The surface we're looking at was a largely helical, hydrophobic face of a DUF2811 domain-containing protein from Nostocaceae. Leucines and aromatic rings made up much of it, with polar side chains alongside. The binder covering it was a nanobody. Every structure and outcome here came from a structural model, so take them as plausible predictions that nobody has verified by measurement.

The target sequence: MNSTQNIFTTLPETLHQSLNTYLEKHPDWDEHRLITAAISLFLLQNADGDRGVSQVYLETLFRCG

The starting nanobody: QVKLEESGGGLVQAGGSLRLSCAASGRTFDGDVMGWFRQTPGKERELVAAILEWLRSIHYADSVKGRFTISRDNAKSTVYLQMNSLKPEDTAVYYCAAFDQAEKSQYWGPGTQVTVSS

Co-folded model of the target and the binder:
Amino acid sequence: MNSTQNIFTTLPETLHQSLNTYLEKHPDWDEHRLITAAISLFLLQNADGDRGVSQVYLETLFRCG
Amino acid sequence: QVKLEESGGGLVQAGGSLRLSCAASGRTFDGDVMGWFRQTPGKERELVAAILEWLRSIHYADSVKGRFTISRDNAKSTVYLQMNSLKPEDTAVYYCAAFDQAEKSQYWGPGTQVTVSS
């Protein structure tokens, strides 16, 4: 996994506020890790077992440090 | 608290086999993710294999696919890694890992050394 791609979007204000509240309470998570895990899980649950997505998901859940 | 303990590491000749075990104790995992990572000195830990119980799926790194097999005994909360056709490049400390979906937290074992001599 050597390349990344930026995406730009907006979130509904209440979702963004809830996200920030969660991150304040859980310092082992950050916005990038949380969003990456959530998107990966959605794709794994709703698509045919993409190996690249499962690797990203697992590496996101198991941060080494 | 969840504790993970690996066993089964050691020294083996290239082409040989080893079976690693990881016992989870403490509270029960309920459909969580369990798997194996490995690390060589000076490098980051790398994913080897994992069972994604919720998704009824298994993931293997490309470098071990076809040679390693991960399995799980849910009755004992134990995960196994059968390592066949071992190569010197498989030499590493192997870590058992688990992710608790309820707490959104990761757990790691202390690691077990696997050394594959040429």

I'll number each chain sequentially, without an antibody numbering scheme. At the start, the binder's CDR2 lay along a helical stretch, with L55 against target L44 and Q45, and A50, L52 and H59 around target L58. The binder's framework D62 formed a salt bridge with target R51. Further along, target F62 was surrounded by binder V33, F37, A97, F99, Q106 and W108, while CDR3 also reached the target's loop residue W29.

Each trial made its swaps in the binder, starting from the best design so far, which I'll call the parent sequence.

The first trial combined L55F in CDR2 with A97F in CDR3. Seemingly, the variant's predicted affinity was far lower than that of the parent sequence. The leucine had rested on target L44 and Q45, and the alanine on target F62. With both rings installed, the model could not place the binder reliably. Crowding was a reasonable guess, but there were no trustworthy contacts to check it against.

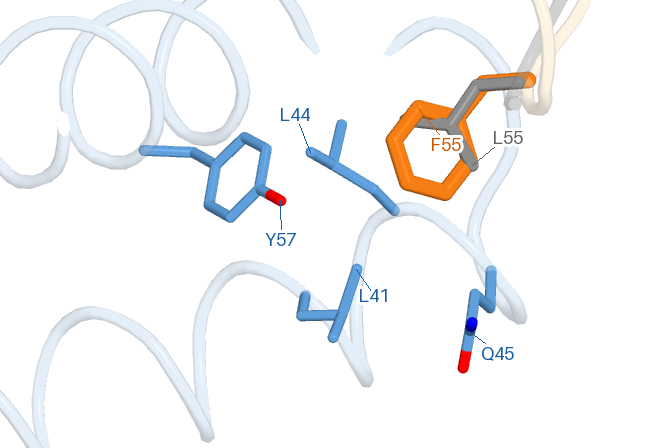
L55F near target L41, L44, Q45 and Y57, with the old side chain gray, the new one orange and target residues blue. Dashes in these pictures mark polar contacts in a single prediction; a bond that most other predictions lack is treated as absent in the text.

Trial two paired S57I in CDR2 with K104M in CDR3, and the computed verdict was beneficial. The serine had made no consistent contact, whereas isoleucine reached target L44. Methionine kept the lysine's packing and backbone hydrogen bond with target W29, while shedding its charge. Both swaps put nonpolar carbon beside a hydrophobic target residue, which plausibly helped, though I can't divide the credit. Both were carried forward in the new parent sequence.

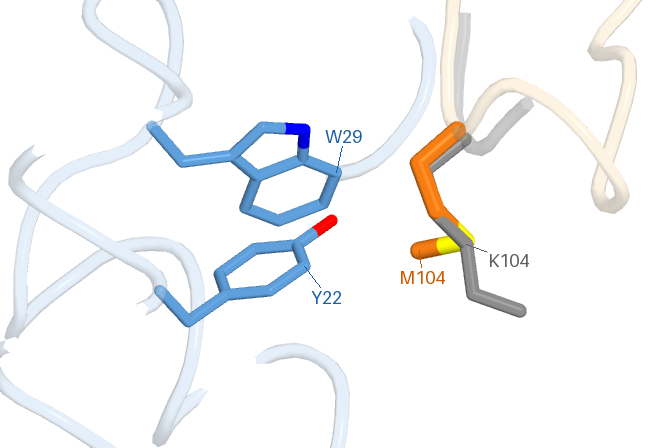
K104M beside target Y22 and W29.

Trial three was L52I alone, in CDR2, and the prediction was affinity-neutral. Isoleucine lay against target Y57 and L58, just as leucine had. The site apparently accepted either branching pattern in a nonpolar side chain of this size. The parent sequence kept its leucine.

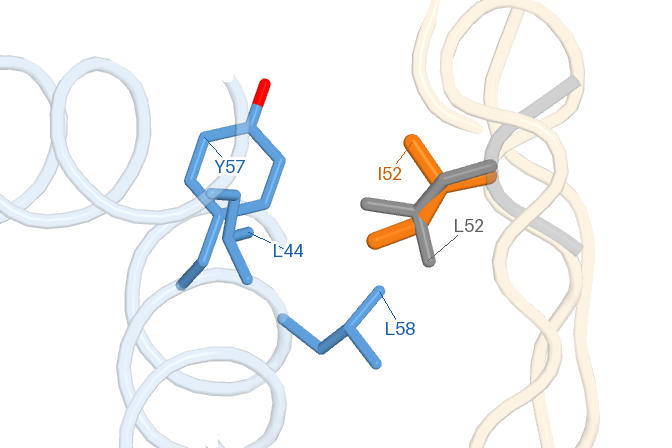
L52I with target L44, Y57 and L58.

In trial four, introducing L52F and the CDR3 swap F99Y lowered the modelled affinity. Phenylalanine at 52 retained target Y57 and L58 and added L44 and S54. Meanwhile, the binder's F99 had touched target W29, L61 and F62, and tyrosine gave up W29. So a wider reach at one site did not guarantee a better design. The bulk at 52 or the hydroxyl at 99 could have been responsible.

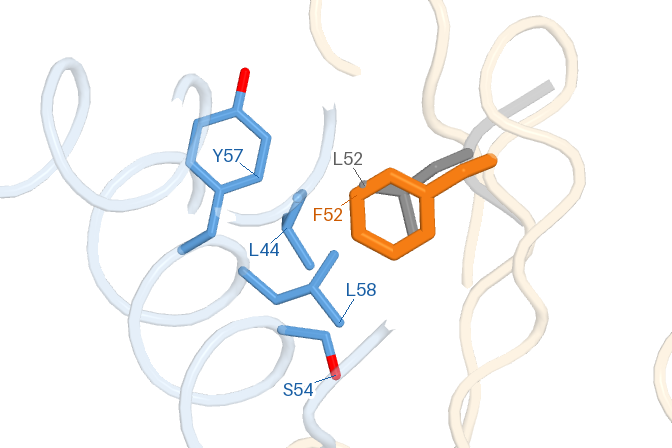
L52F among target L44, S54, Y57 and L58.

Trial five took A97Y together with F99Y, a large predicted loss for binding. Tyrosine at 97 kept the alanine's contact with target F62, reached L61 and hydrogen-bonded to its backbone. But tyrosine at 99 came off target F62, as did binder Q106, and the binder's framework L47 left target Q55. Binder M104 picked up target Y22. My reading is that the enlarged side chains disturbed the fit around the target's phenylalanine.

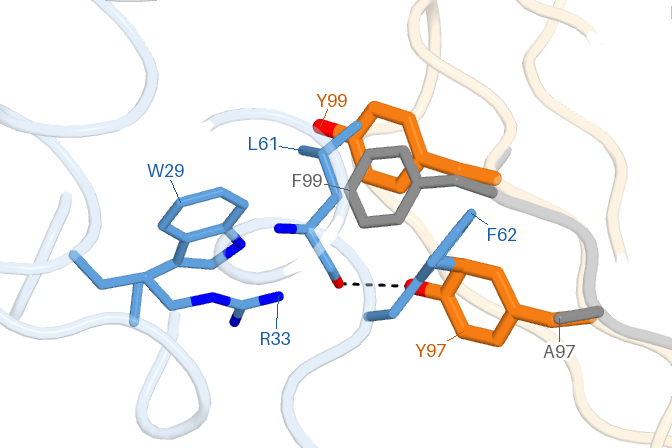
F99Y and A97Y with target W29, R33, L61 and F62.

Trial six changed the same CDR3 positions with A97S and F99M. Expected affinity fell far below that of the parent sequence. Serine still touched target F62, and methionine held target L61 and F62 but missed W29. Binder L47 again left target Q55. This pair added no real bulk, so crowding was a poor explanation. A hydroxyl in nonpolar surroundings, or the loss of a flat ring, seemed more likely.

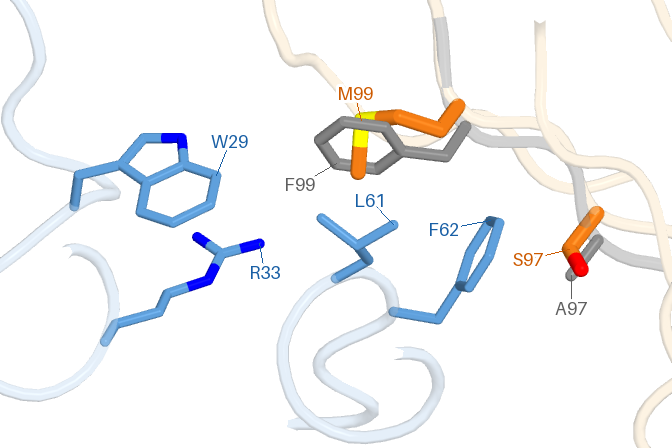
F99M and A97S near target W29, R33, L61 and F62.

For trial seven, L55E with A97R, the model's verdict was strongly detrimental. In the parent sequence, binder L55 lay against target L41, L44 and Q45. Glutamate kept only Q45, now with a hydrogen bond. Arginine stayed on target F62 and bonded to its backbone, but the binder's framework W108 lost target F62 and C64. New contacts elsewhere, including a hydrogen bond from binder Q101 to target Y57, did not rescue the design. Charges give up favorable hydration when they are buried, and these bonds probably could not repay that.

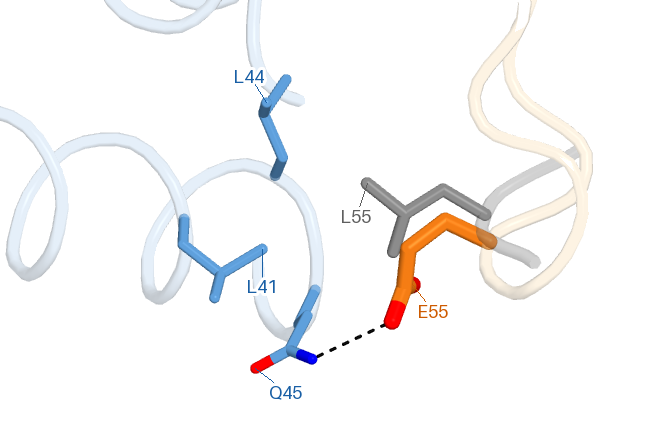
L55E facing target L41, L44 and Q45.

Trial eight put L52W and H59T into CDR2, and the pair was predicted to be sharply affinity-reducing. Tryptophan, for all its size, touched only the leucine's partners, target Y57 and L58. The histidine had spanned target R51, S54, Q55 and L58, with a hydrogen bond to S54, and the shorter threonine retained just L58. That shrunken footprint was a likely contributor, though the tryptophan may have cost something too.

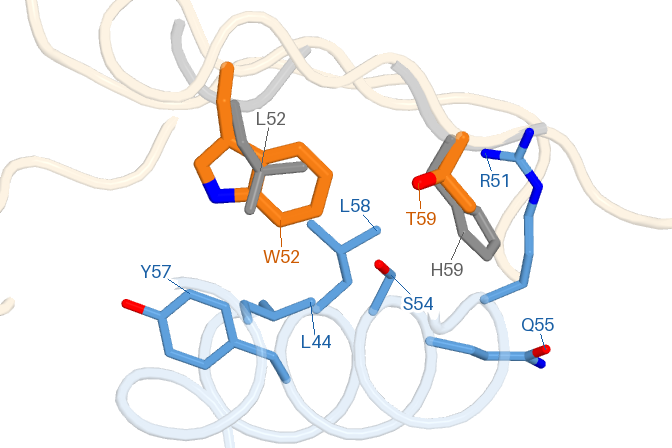
H59T and L52W along target L44, R51, S54, Q55, Y57 and L58.

In trial nine, F99L by itself lowered the computed affinity. Leucine kept target L61 and F62 but no longer reached W29. Binder M104 also lost its backbone hydrogen bond to W29, and binder H59 lost touch with target R51. With a single swap, we can put the drop down to position 99. Being hydrophobic was apparently not enough there, and the ring may have helped seat CDR3 between the target's helix and loop.

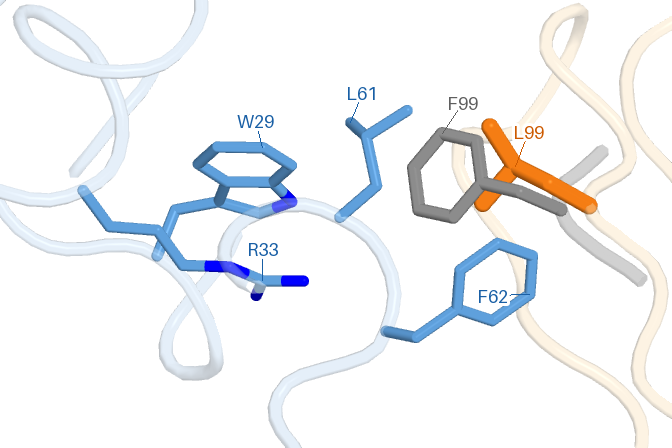
F99L with target W29, R33, L61 and F62.

Trial ten, A97E with Q106W, was a loss for binding in the model. Both new CDR3 side chains touched target F62, like their predecessors. Binder V33 gained target L61, and the binder's framework R45 bonded to the backbone of target F62. However, binder W108 lost target F62 and C64, and binder L47 lost target Q55. W108 had also come away in the arginine variant, suggesting that a long, charged residue at 97 disrupted this cluster.

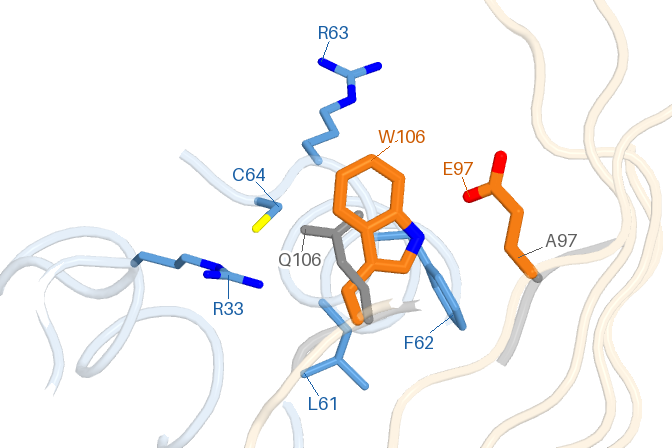
Q106W and A97E near target R33, L61, F62, R63 and C64.

Trial eleven placed tyrosines in CDR2, L55Y and I57Y. Predicted affinity came out lower than that of the parent sequence. Position 55 kept target L41 and Q45 but lost L44. Position 57 also left target L44, for G49 and S54, hydrogen-bonding to the serine. Neither residue now covered that leucine, and once more a polar bond seemed a poor trade for nonpolar packing.

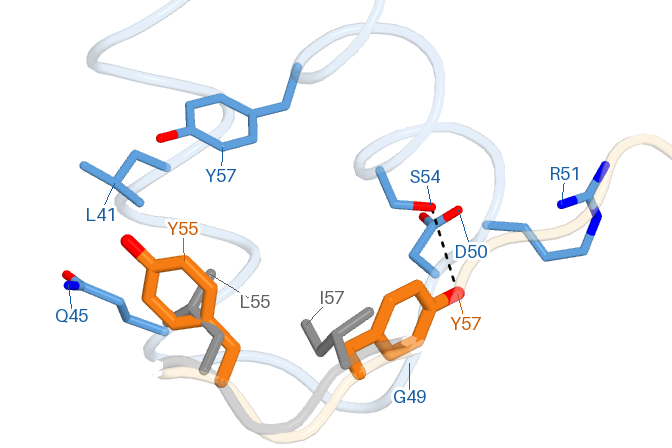
L55Y and I57Y with target L41, Q45, G49, D50, R51, S54 and Y57.

Trial twelve was L52V, which the model judged inconsequential. The shorter valine only grazed target Y57 and L58, while binder L47 lost target Q55 and binder L55 lost target Q45. The contacts alone don't explain why this cost so little, but close packing at 52 was apparently dispensable. The parent sequence stayed as it was.

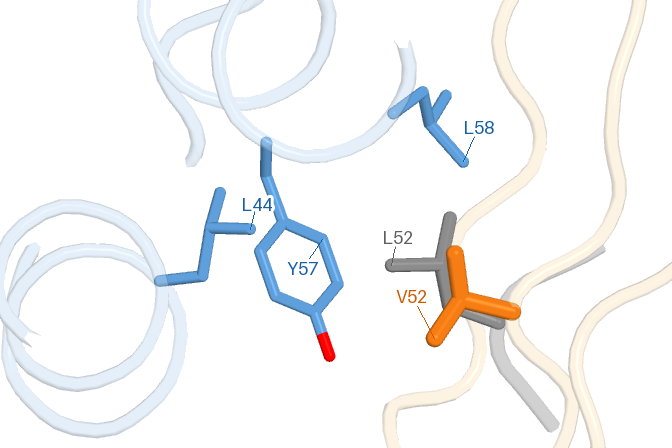
L52V beside target L44, Y57 and L58.

Trial thirteen, Q106F in CDR3, came back as affinity-neutral in the prediction. The ring kept the glutamine's contact with target F62 and added L61. There was evidently room for it, yet the extra hydrophobic contact brought no clear benefit, and the swap was not retained.

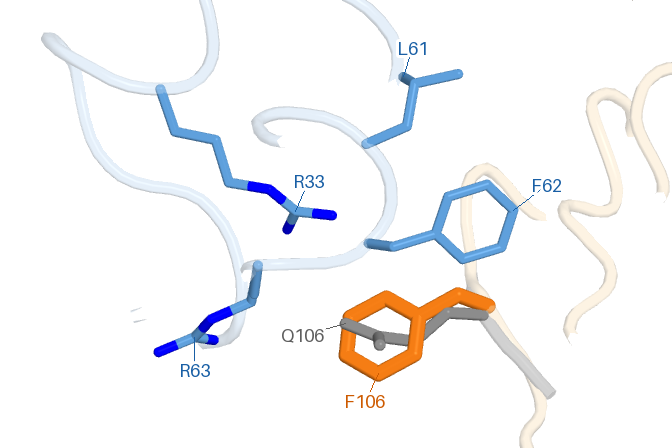
Q106F with target R33, L61, F62 and R63.

In trial fourteen, introducing H59L and F99L greatly reduced the expected affinity. No dependable binding arrangement emerged. Leucine at 59 could not supply the histidine's hydrogen bond to target S54, and leucine at 99 removed the ring lying against target W29, L61 and F62. Since F99L alone had done less harm, losing the histidine probably added to the damage.

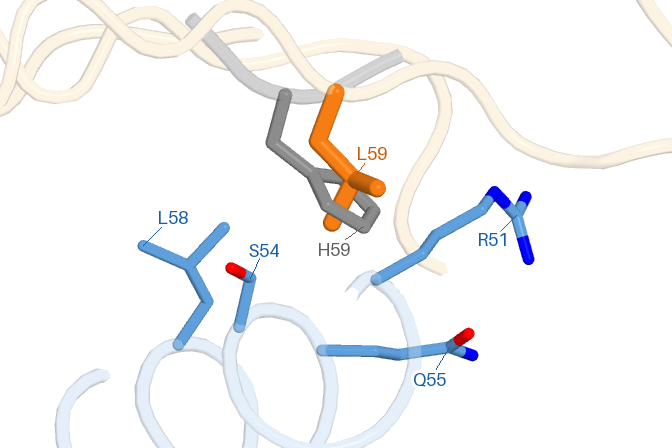
H59L near target R51, S54, Q55 and L58.

Trial fifteen joined V33T in CDR1 to L52F, a predicted loss for binding. Threonine still met target F62, but with a hydroxyl replacing one of valine's methyl groups. Phenylalanine added target S54 to the leucine's Y57 and L58, and binder L47 lost target Q55. Either polarity beside the target's ring or bulk at 52 could account for the result.

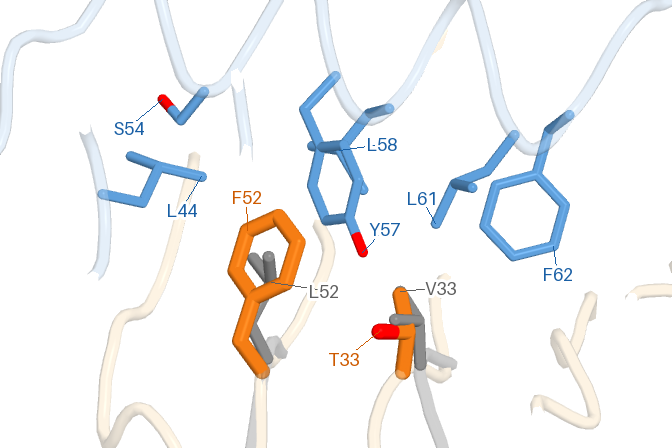
L52F and V33T with target L44, S54, Y57, L58, L61 and F62.

Trial sixteen combined A50S in CDR2 with F99Y. Against the parent sequence, modelled affinity was far lower. Serine still touched target L58, and tyrosine kept target W29, L61 and F62, so the contacts offered no explanation. Each swap did add a hydroxyl against a nonpolar surface, where it may have lost its water without finding a partner.

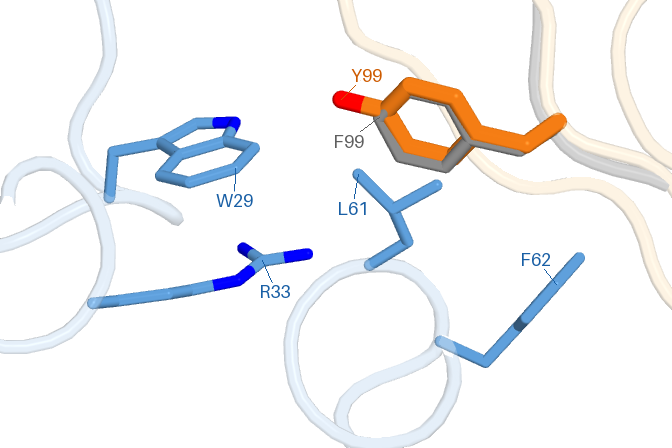
F99Y among target W29, R33, L61 and F62.

Trial seventeen was Q106P, and the computed verdict was beneficial. Proline touched target F62, as glutamine had, and the binder's framework K65 no longer sat close to the like charge of target R51. Phenylalanine at 106 had changed little, so hydrophobicity alone seemed an unlikely cause. Proline restricts the backbone and may have steadied the end of CDR3, with the eased repulsion perhaps helping. This swap was carried forward.

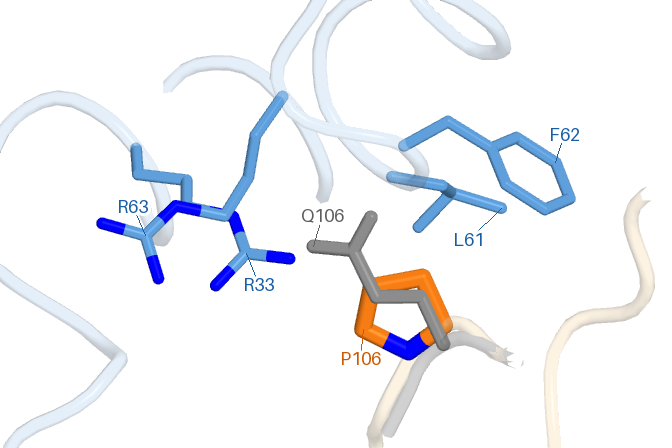
Q106P beside target R33, L61, F62 and R63.

That left the design with S57I, K104M and Q106P as the overall best. It was predicted to bind far better than the starting nanobody, with a confidently modelled interface.

The final sequence: QVKLEESGGGLVQAGGSLRLSCAASGRTFDGDVMGWFRQTPGKERELVAAILEWLRIIHYADSVKGRFTISRDNAKSTVYLQMNSLKPEDTAVYYCAAFDQAEMSPYWGPGTQVTVSS

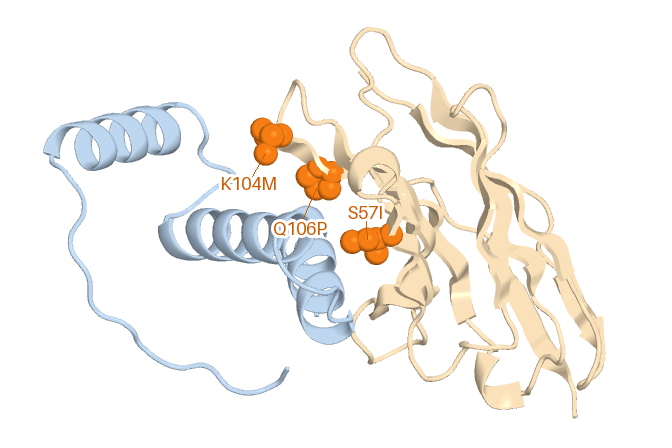
The whole final complex, with the target pale blue, the binder pale orange and the side chains that differ from the start as orange spheres.

So what did this target want? The predictions favored a nonpolar enclosure for target F62, built from binder V33, F37, A97, F99, P106 and W108. Every variant replacing the small alanine at 97 fared worse, though each carried a second swap. Phenylalanine was preferred at 99, even though its contact with target W29 was absent from the final model, where binder M104 held that tryptophan. At 106, proline did better than glutamine or phenylalanine.

Along the helical stretch, the predictions favored aliphatic residues at binder 55 and 57 to cover target L44, and alanine at 50 against target L58. Binder 52 accepted leucine, isoleucine or valine. Polar chemistry had its place where binder H59 bonded to target S54, and where the backbone of binder Y60 and the charge of binder D62 engaged target R51, although those last two positions were never varied.

The things to avoid, mostly inferred from paired swaps, were aromatic bulk at binder 52, 55 and 97, charges or hydroxyls against the hydrophobic face, and hydrogen bonds gained at the expense of nonpolar packing.